The target is a DUF4303 domain-containing protein from Bacteroidota, or possibly one domain of it. Its binding site is a largely hydrophobic surface of helices and strands, bordered by polar residues.

Target sequence: MNSFFFHQLFSKKEQNMYAFALILDDDCLTAYSAVSTTESLKKIHKNKEWDAPEWCLCVSQGAVKEGVDTFTRLLLDRYRKDIVPLFQQGFDYASERQKNLQLFTDALRIAKQELVKKYGNEVEEMAFYISIPGEPIVEKNTALAINSEGNTKVKELLDSLYI

Starting minibinder, 79 residues: MKTEEEKEFEEEIEEFKELREEAKEVIRKYENGEISYVEFIKYSIKYAFKVFLLIVDAEYNGPSREIMDEIADALERIL

Predicted structure:
């Protein structure tokens, strides 16, 4: 019922959401969300179609501070409780980082599948991926892992990357 | 009276209020250890996506200033 209502608004209002990204820190411990639409690109002074950290529609203090800030705070709490003690005990940093990245990748893939089930094909056509500034290989690998083969927005993303 | 567009926005706000109550429950469950970290991350992604739908609709297809003020008040009360 609710998915039909949002599906109509999504398709009729020319919002044209084409991408959703999780932006992770270098250690893959925390994440925030950003989305891009063809309309929001008009407000960016640079051509940043696929530069997710530069998108203006993101988690911000002015948009949905309490809800999204709470999720970010809880991710940081996990860092403090579970990860900081490991640094003190000596651990394989690269292995732990990769586990965290895979965890976020899997969660995003499953979340997209559920959002497609709720909202339909327009979400399927979006590119969902993970961005770590300075690591285009992460964007490539997660875009391929999360989205359906033949997704044209993913193709545009991959074309924009310099290996 | 109310236009079709105003009715649609009111329905969207009611849906968001329901989503916010669900979010409070998910947060409580995660803090109490009743759901896993992975489940919490998955839910937070879906919640953010729904919030972006509301923001994008309000900003680019937006209702009158009075309706925007009502949306802002509703979001402050439930966020």
């Amino acid at each position: 019922m609710n998915s039909f209502f949002f599906h109509q608004l999504f398709s009729k209002k020319e919002q044209n959401m084409y991408a959703f990204a999780l932006i992770l820190d270098d250690d893959c411990l925390t994440a925030y969300s950003a989305v891009s639409t063809t309309e929001s690109l008009k407000k960016i002074h640079k051509n940043k179609e696929w530069d997710a950290p530069e998108w203006c529609l993101c988690v911000s203090q002015g948009a949905v501070k309490e809800g999204v800030d709470t999720f970010t705070r809880l991710l940081l709490d996990r860092y403090r409780k579970d990860i900081v003690p490991l640094f003190q005990q000596g651990f394989d940093y690269a292995s732990e980082r990769q586990k965290n990245l895979q965890l976020f990748t899997d969660a995003l893939r499953i979340a997209k599948q559920e959002l497609v089930k709720k909202y339909g094909n327009e979400v399927e056509e979006m590119a969902f991926y993970i961005s770590i500034p300075g690591e285009p290989i992460v964007e490539k690998n997660t875009a391929l892992a999360i989205n359906s083969e033949g997704n044209t927005k993913v193709k545009e993303l991959l074309d924009s990357l310099y290996i | 009276m109310k236009t079709e567009e105003e009715k649609e926005f009111e329905e969207e706000i009611e849906e968001f209020k329901e989503l916010r109550e669900e979010a409070k429950e998910v947060i409580r469950k995660y803090e109490n250890g009743e759901i896993s970290y992975v489940e919490f991350i998955k839910y937070s992604i879906k919640y953010a996506f729904k919030v972006f739908l509301l923001i994008v609709d309000a900003e680019y297809n937006g209702p009158s200033r009075e309706i925007m003020d009502e949306i802002a008040d509703a979001l402050e009360r439930i966020l």

All structures here are modelled, so every binding effect is a prediction rather than a measurement. Each round mutates the current lead, initially the starting design, and is judged against it. Mutated residues belong to the binder, and the partners they touch belong to the target.

Q: Phe40 touches target Phe71 and Leu74, Phe52 lies against the strands, and Glu59 pairs with Lys43. Is binding up, down or flat after Phe40Tyr, Phe52Asn and Glu59Asp?

A: Far down, in the prediction. Tyr40 loses Phe71, Asn52 hydrogen-bonds to Ser33, and Asp59 keeps the salt bridge. Placing polar groups in hydrophobic surroundings may be the cost.

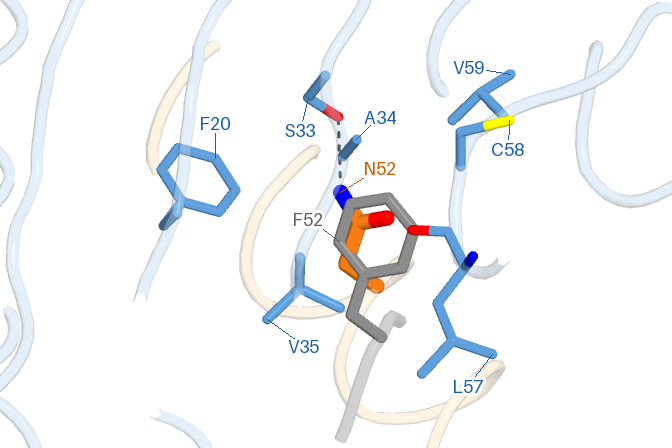
Phe52Asn, with the old side chain gray, the new one orange, and target residues including Phe20, Ser33 and Val35 blue. Each close-up shows one of several predicted models, with close polar atoms joined by dashes; the text counts only contacts that most of the models share.

Q: Glu12 touches target Phe5 and Phe6, Tyr43 meets Phe71, and Lys46 pairs with Glu114. Should Glu12Arg, Tyr43Phe and Lys46Asn go into affinity maturation?

A: Optional; predicted binding seems unaffected, and the lead stays. Phe43 retains Phe71, while Asn46 hydrogen-bonds to Glu114, perhaps offsetting the lost salt bridge.

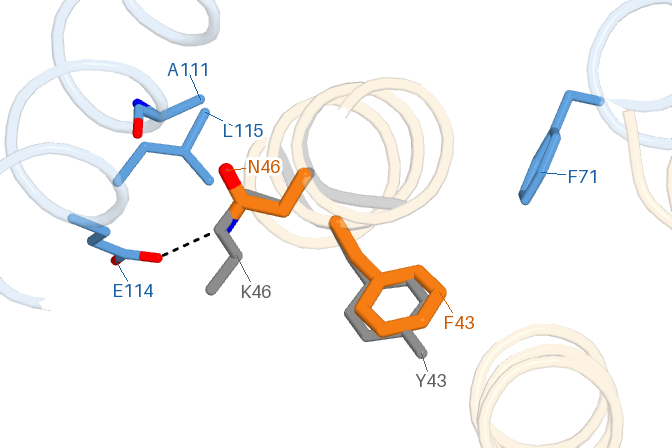
Lys46Asn and Tyr43Phe with target Phe71, Ala111, Glu114 and Leu115.

Q: Ile41 touches target Leu75, Leu103, Phe104 and Ala107, Phe52 covers the strands, and Tyr60 meets Glu39 and Ser40. Do Ile41Leu, Phe52Ala and Tyr60Asn damage the interface?

A: No, binding is predicted to hold, though they are not adopted. Leu41 keeps Phe104 and Ala107, and Ala52 reaches only Val35. The Phe52 ring appears dispensable despite its broad contact.

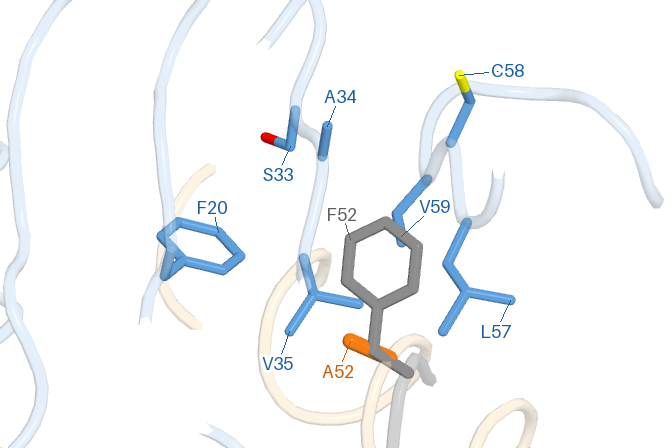
Phe52Ala with target Phe20, Val35 and Leu57.

Q: Glu15 touches target Asn2 and Phe6, Glu31 meets Leu74, and Tyr60 rests on Glu39 and Ser40. What's the verdict on Glu15Gln, Glu31Ala and Tyr60His?

A: Neutral. Modelled binding is about the same, and the lead stays. Ala31 loses contact and His60 hydrogen-bonds to Glu39, suggesting adaptable edges.

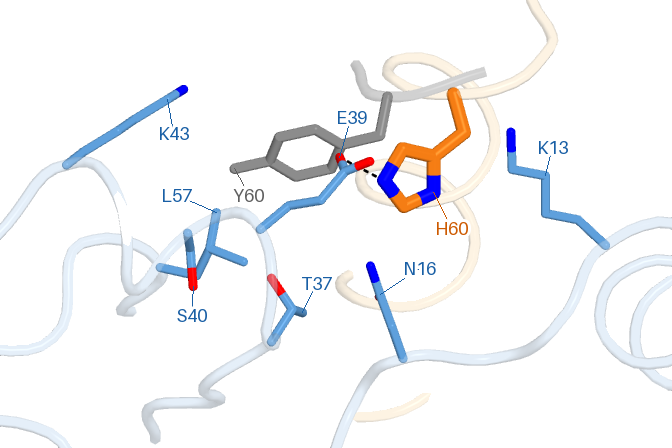
Tyr60His with target Lys13, Glu39 and Ser40.

Q: On the binder's second helix, Phe40 touches target Phe71 and Leu74, Ile41 reaches Leu75 and Phe104, and Ile45 sits among Phe20, Leu22, Ala107, Leu108 and Ala111. Do Phe40Val, Ile41Phe and Ile45Val give a better, worse or equivalent binder?

A: A worse binder, as computed. Val40 loses Leu74, Phe41 loses Leu75 and Leu103, and Val45 loses Leu22. Shape seems to matter alongside hydrophobicity.

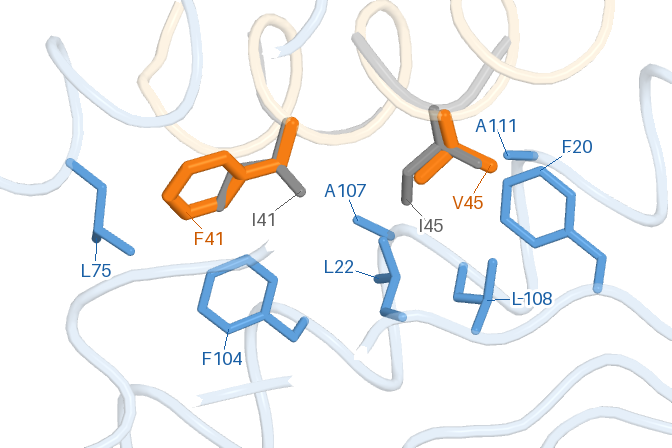
Ile45Val and Ile41Phe with target Leu22, Leu75 and Phe104.

Q: Glu11 grazes target Phe5, Glu15 touches Asn2 and Phe6, and Val51 has no consistent partner. Are Glu11Thr, Glu15Asp and Val51Ala an upgrade?

A: No, more of a predicted sidegrade, and they are not kept. The new residues make little or no contact, so these positions probably contribute little.

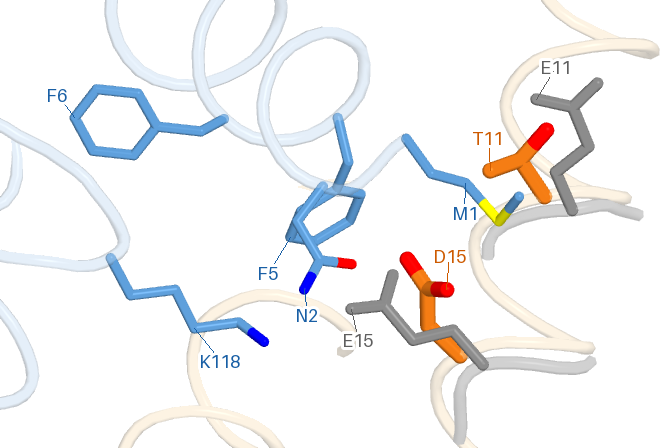
Glu15Asp and Glu11Thr with target Asn2, Phe5 and Phe6.

Q: Glu12 touches target Phe5 and Phe6, Phe52 covers the strands, and Phe49 fills a pocket of Met17, Phe20, Leu115, Tyr119, Val123, Met126 and Phe128. Up, down or flat after Glu12Gln, Phe49Asp and Phe52Tyr?

A: Predicted binding is sharply down. No reliable bound arrangement emerges, so contacts cannot be read, but burying aspartate's charge in an oily pocket is a plausible cause.

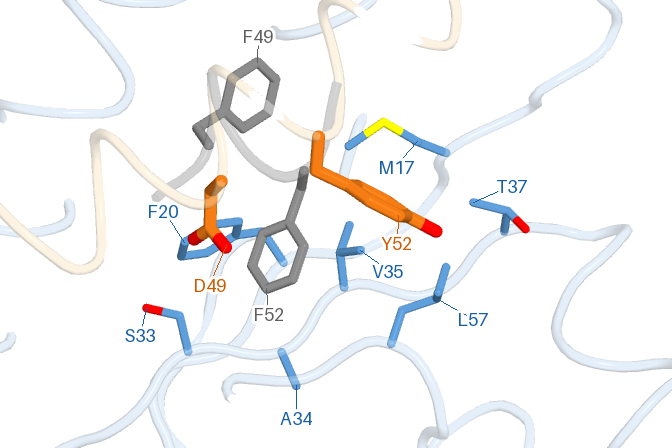
Phe52Tyr and Phe49Asp laid onto the earlier pose, with target Met17, Phe20 and Val35.

Q: Ala48 brushes target Ser33, Phe49 occupies its pocket, and Leu79 skims Glu66 and Gly67. Should Ala48Thr, Phe49Trp and Leu79His go forward?

A: Optional; computed binding hardly changes, and the lead stays. The binder shifts and Thr48 meets Val59, while Trp49 keeps the same pocket partners. Another large aromatic apparently fits.

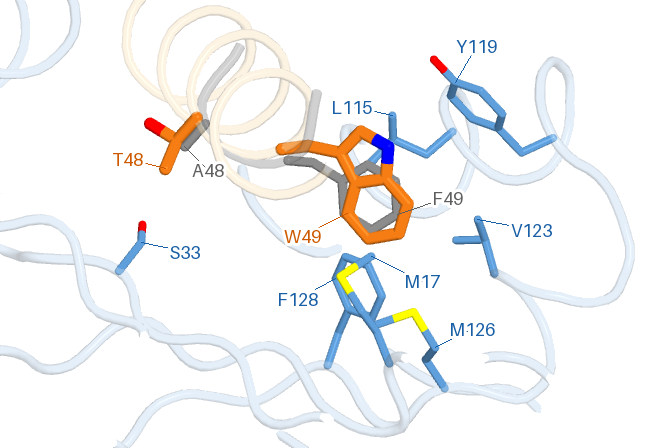
Phe49Trp and Ala48Thr with target Ser33, Leu115, Tyr119 and Phe128.

Q: Glu8 touches target Phe5, while Ile45 and Phe49 both press against Phe20 and its hydrophobic neighbours. Do Glu8Ile, Ile45Ala and Phe49Lys damage the interface?

A: Yes, binding is expected to suffer badly. The binder cannot be placed with confidence. Alanine probably leaves a cavity, and lysine would bring charge into the pocket.

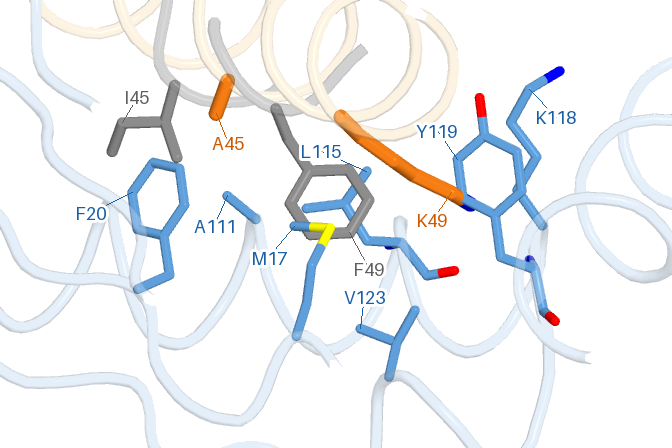
Phe49Lys and Ile45Ala laid onto the earlier pose, with target Phe20, Ala111 and Leu115.

Q: Glu31 touches target Leu74, while Ile45 and Phe52 share Phe20. What's the verdict on Glu31Tyr, Ile45Met and Phe52Ile?

A: Unfavourable, with much weaker predicted binding. The binder shifts, and neither Met45 nor Ile52 reaches Phe20. Since alanine is tolerated at 52, poorly fitting replacements are a likelier cause than the missing ring.

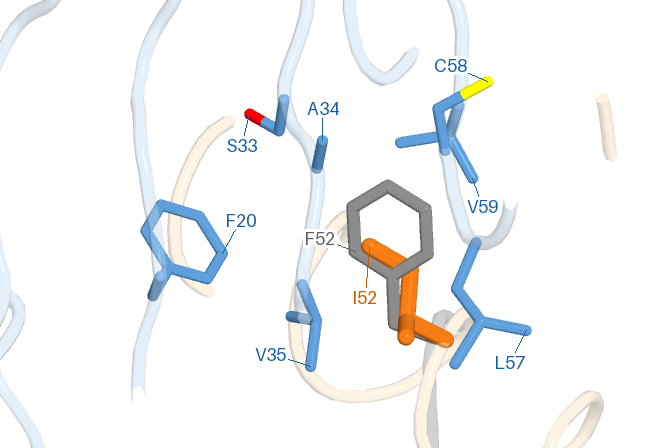
Phe52Ile with target Phe20, Ser33, Val35 and Val59.

Q: Glu15 touches target Asn2 and Phe6, Phe49 fills its pocket, and Asp57 grazes Leu9 and Gln15. Evaluate Glu15Trp, Phe49Leu and Asp57Leu: better, worse or equivalent?

A: A far worse binder, as modelled. The pose moves, and Leu49 loses Met17, Tyr119, Val123 and Met126. Leucine is hydrophobic but probably too small here.

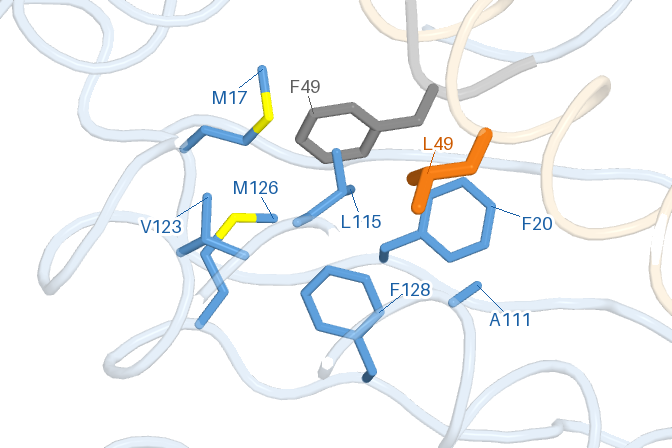
Phe49Leu with target Met17, Phe20, Val123 and Met126.

Q: Lys42 touches target Ile110 and Ala111 and pairs with Glu114, while Ile45 and Phe49 meet Phe20. Are Lys42Ile, Ile45Ala and Phe49Lys an upgrade?

A: No, a severe predicted downgrade. Again no dependable pose appears, which points to the recurring pair, Ile45Ala and Phe49Lys.

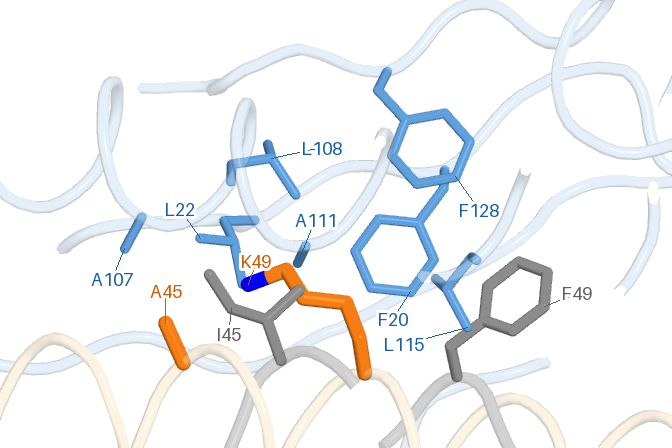
Phe49Lys and Ile45Ala with target Phe20, Leu22 and Leu115.

Q: Glu15 touches target Asn2 and Phe6, Tyr43 meets Phe71, and Phe49 spans its pocket. Up, down or flat after Glu15Ile, Tyr43His and Phe49Val?

A: Steeply down, by prediction. The binder repositions, His43 loses Phe71, and Val49 retains only Phe20. An underfilled pocket is again the likely problem.

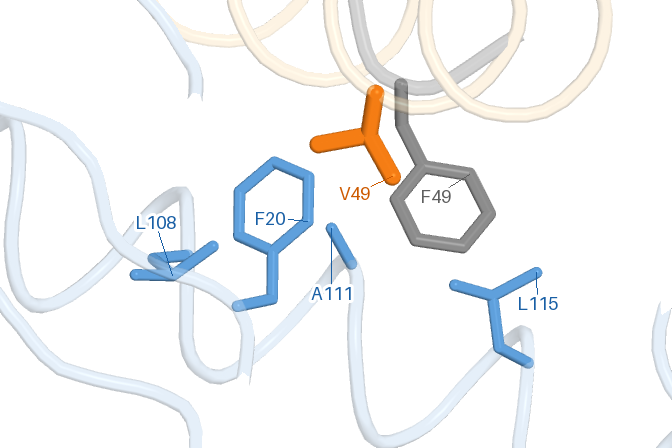
Phe49Val with target Phe20, Leu108, Ala111 and Leu115, the old binder laid onto the new pose.

Q: Glu12 touches target Phe5 and Phe6, Phe40 meets Phe71 and Leu74, and Ile45 reaches Phe20, Leu22 and Ala111. Should Glu12Asn, Phe40Leu and Ile45Tyr go forward?

A: No; they seem to undermine predicted binding. Asn12 and Leu40 keep their partners, but Tyr45 loses Phe20 and Ala111. Its bulky, polar-tipped ring may suit this space poorly.

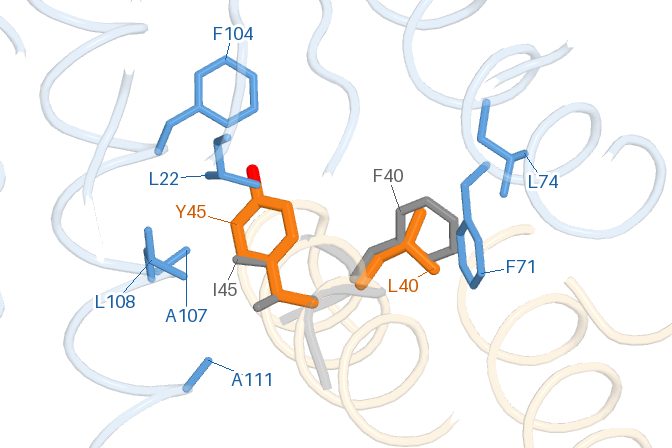
Ile45Tyr and Phe40Leu with target Leu22, Phe71, Leu74 and Ala111.

Q: Val56 touches target Gln15 and Thr37. In the binder's tail, Glu76 has no regular partner and Leu79 skims Glu66 and Gly67. Do Val56Ala, Glu76Lys and Leu79Asn damage the interface?

A: No, they are predicted to benefit binding, and all three enter the current lead. Ala56 eases off its partners, Lys76 brushes Glu66 and Gly67, and Asn79 grazes Thr70 and Arg73. Binder Phe40 also gains Leu75. Lysine may complement the acidic Glu66, but such faint contacts do not clearly explain the gain.

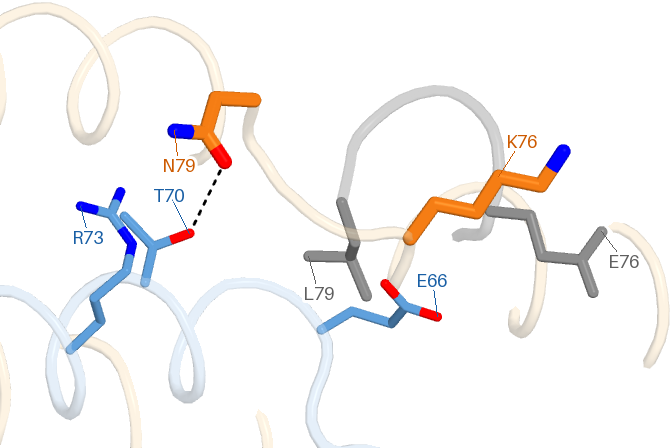
Leu79Asn and Glu76Lys with target Glu66, Thr70 and Arg73, the old binder laid onto the new pose.

Q: In this lead, Lys42 touches target Ile110, Leu53 meets Phe6, Phe10, Met17 and Tyr119, and Tyr60 rests on Glu39. What's the verdict on Lys42Ile, Leu53Ile and Tyr60Lys?

A: Favourable: predicted binding improves, and all three are kept. Ile42 lies against Ala107, Ile110 and Ala111, Ile53 retains Phe10 and Tyr119, and Lys60 hydrogen-bonds to the Glu14 backbone. Added hydrophobic packing and that bond may both help, though no mutation is isolated.

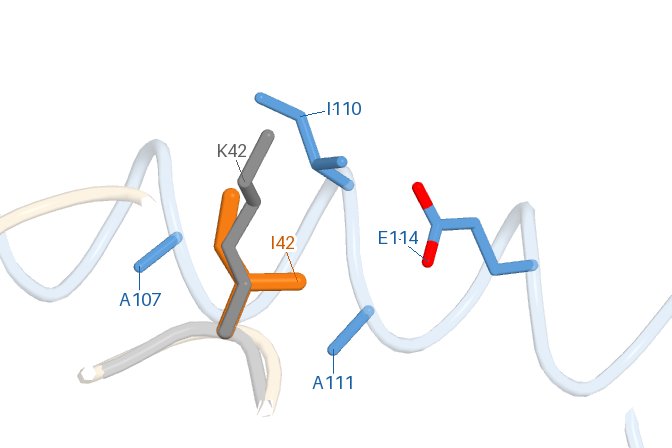
Lys42Ile with target Ala107, Ile110, Ala111 and Glu114.

The best design overall carries Lys42Ile, Leu53Ile, Val56Ala, Tyr60Lys, Glu76Lys and Leu79Asn. Its interface is confidently modelled, and it is predicted to bind better than the start.

Final sequence: MKTEEEKEFEEEIEEFKELREEAKEVIRKYENGEISYVEFIIYSIKYAFKVFILIADAEKNGPSREIMDEIADALKRIN

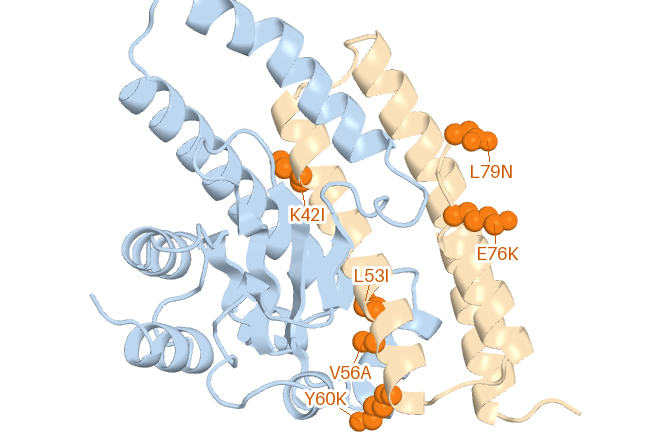
The final complex, with the target pale blue, the binder pale orange and the mutated side chains as orange spheres.

The predictions favour a hydrophobic face on the binder's second helix, centred on a large aromatic at 49 and isoleucine at 45. Phenylalanine or tryptophan suits 49, whereas smaller or charged residues there accompany large losses. Every replacement of Ile45 or Phe40 also comes in a losing round, although always alongside other suspects. Position 41 accepts isoleucine or leucine, and 52 accepts phenylalanine or alanine.

Around that core, the gains come with isoleucine at 42 and 53, alanine at 56, lysine at 60 and 76, and asparagine at 79, while the first helix's outlying contacts look permissive. Above all, the models favour keeping charge out of the central pocket and preserving the size and shape of the side chains that fill it.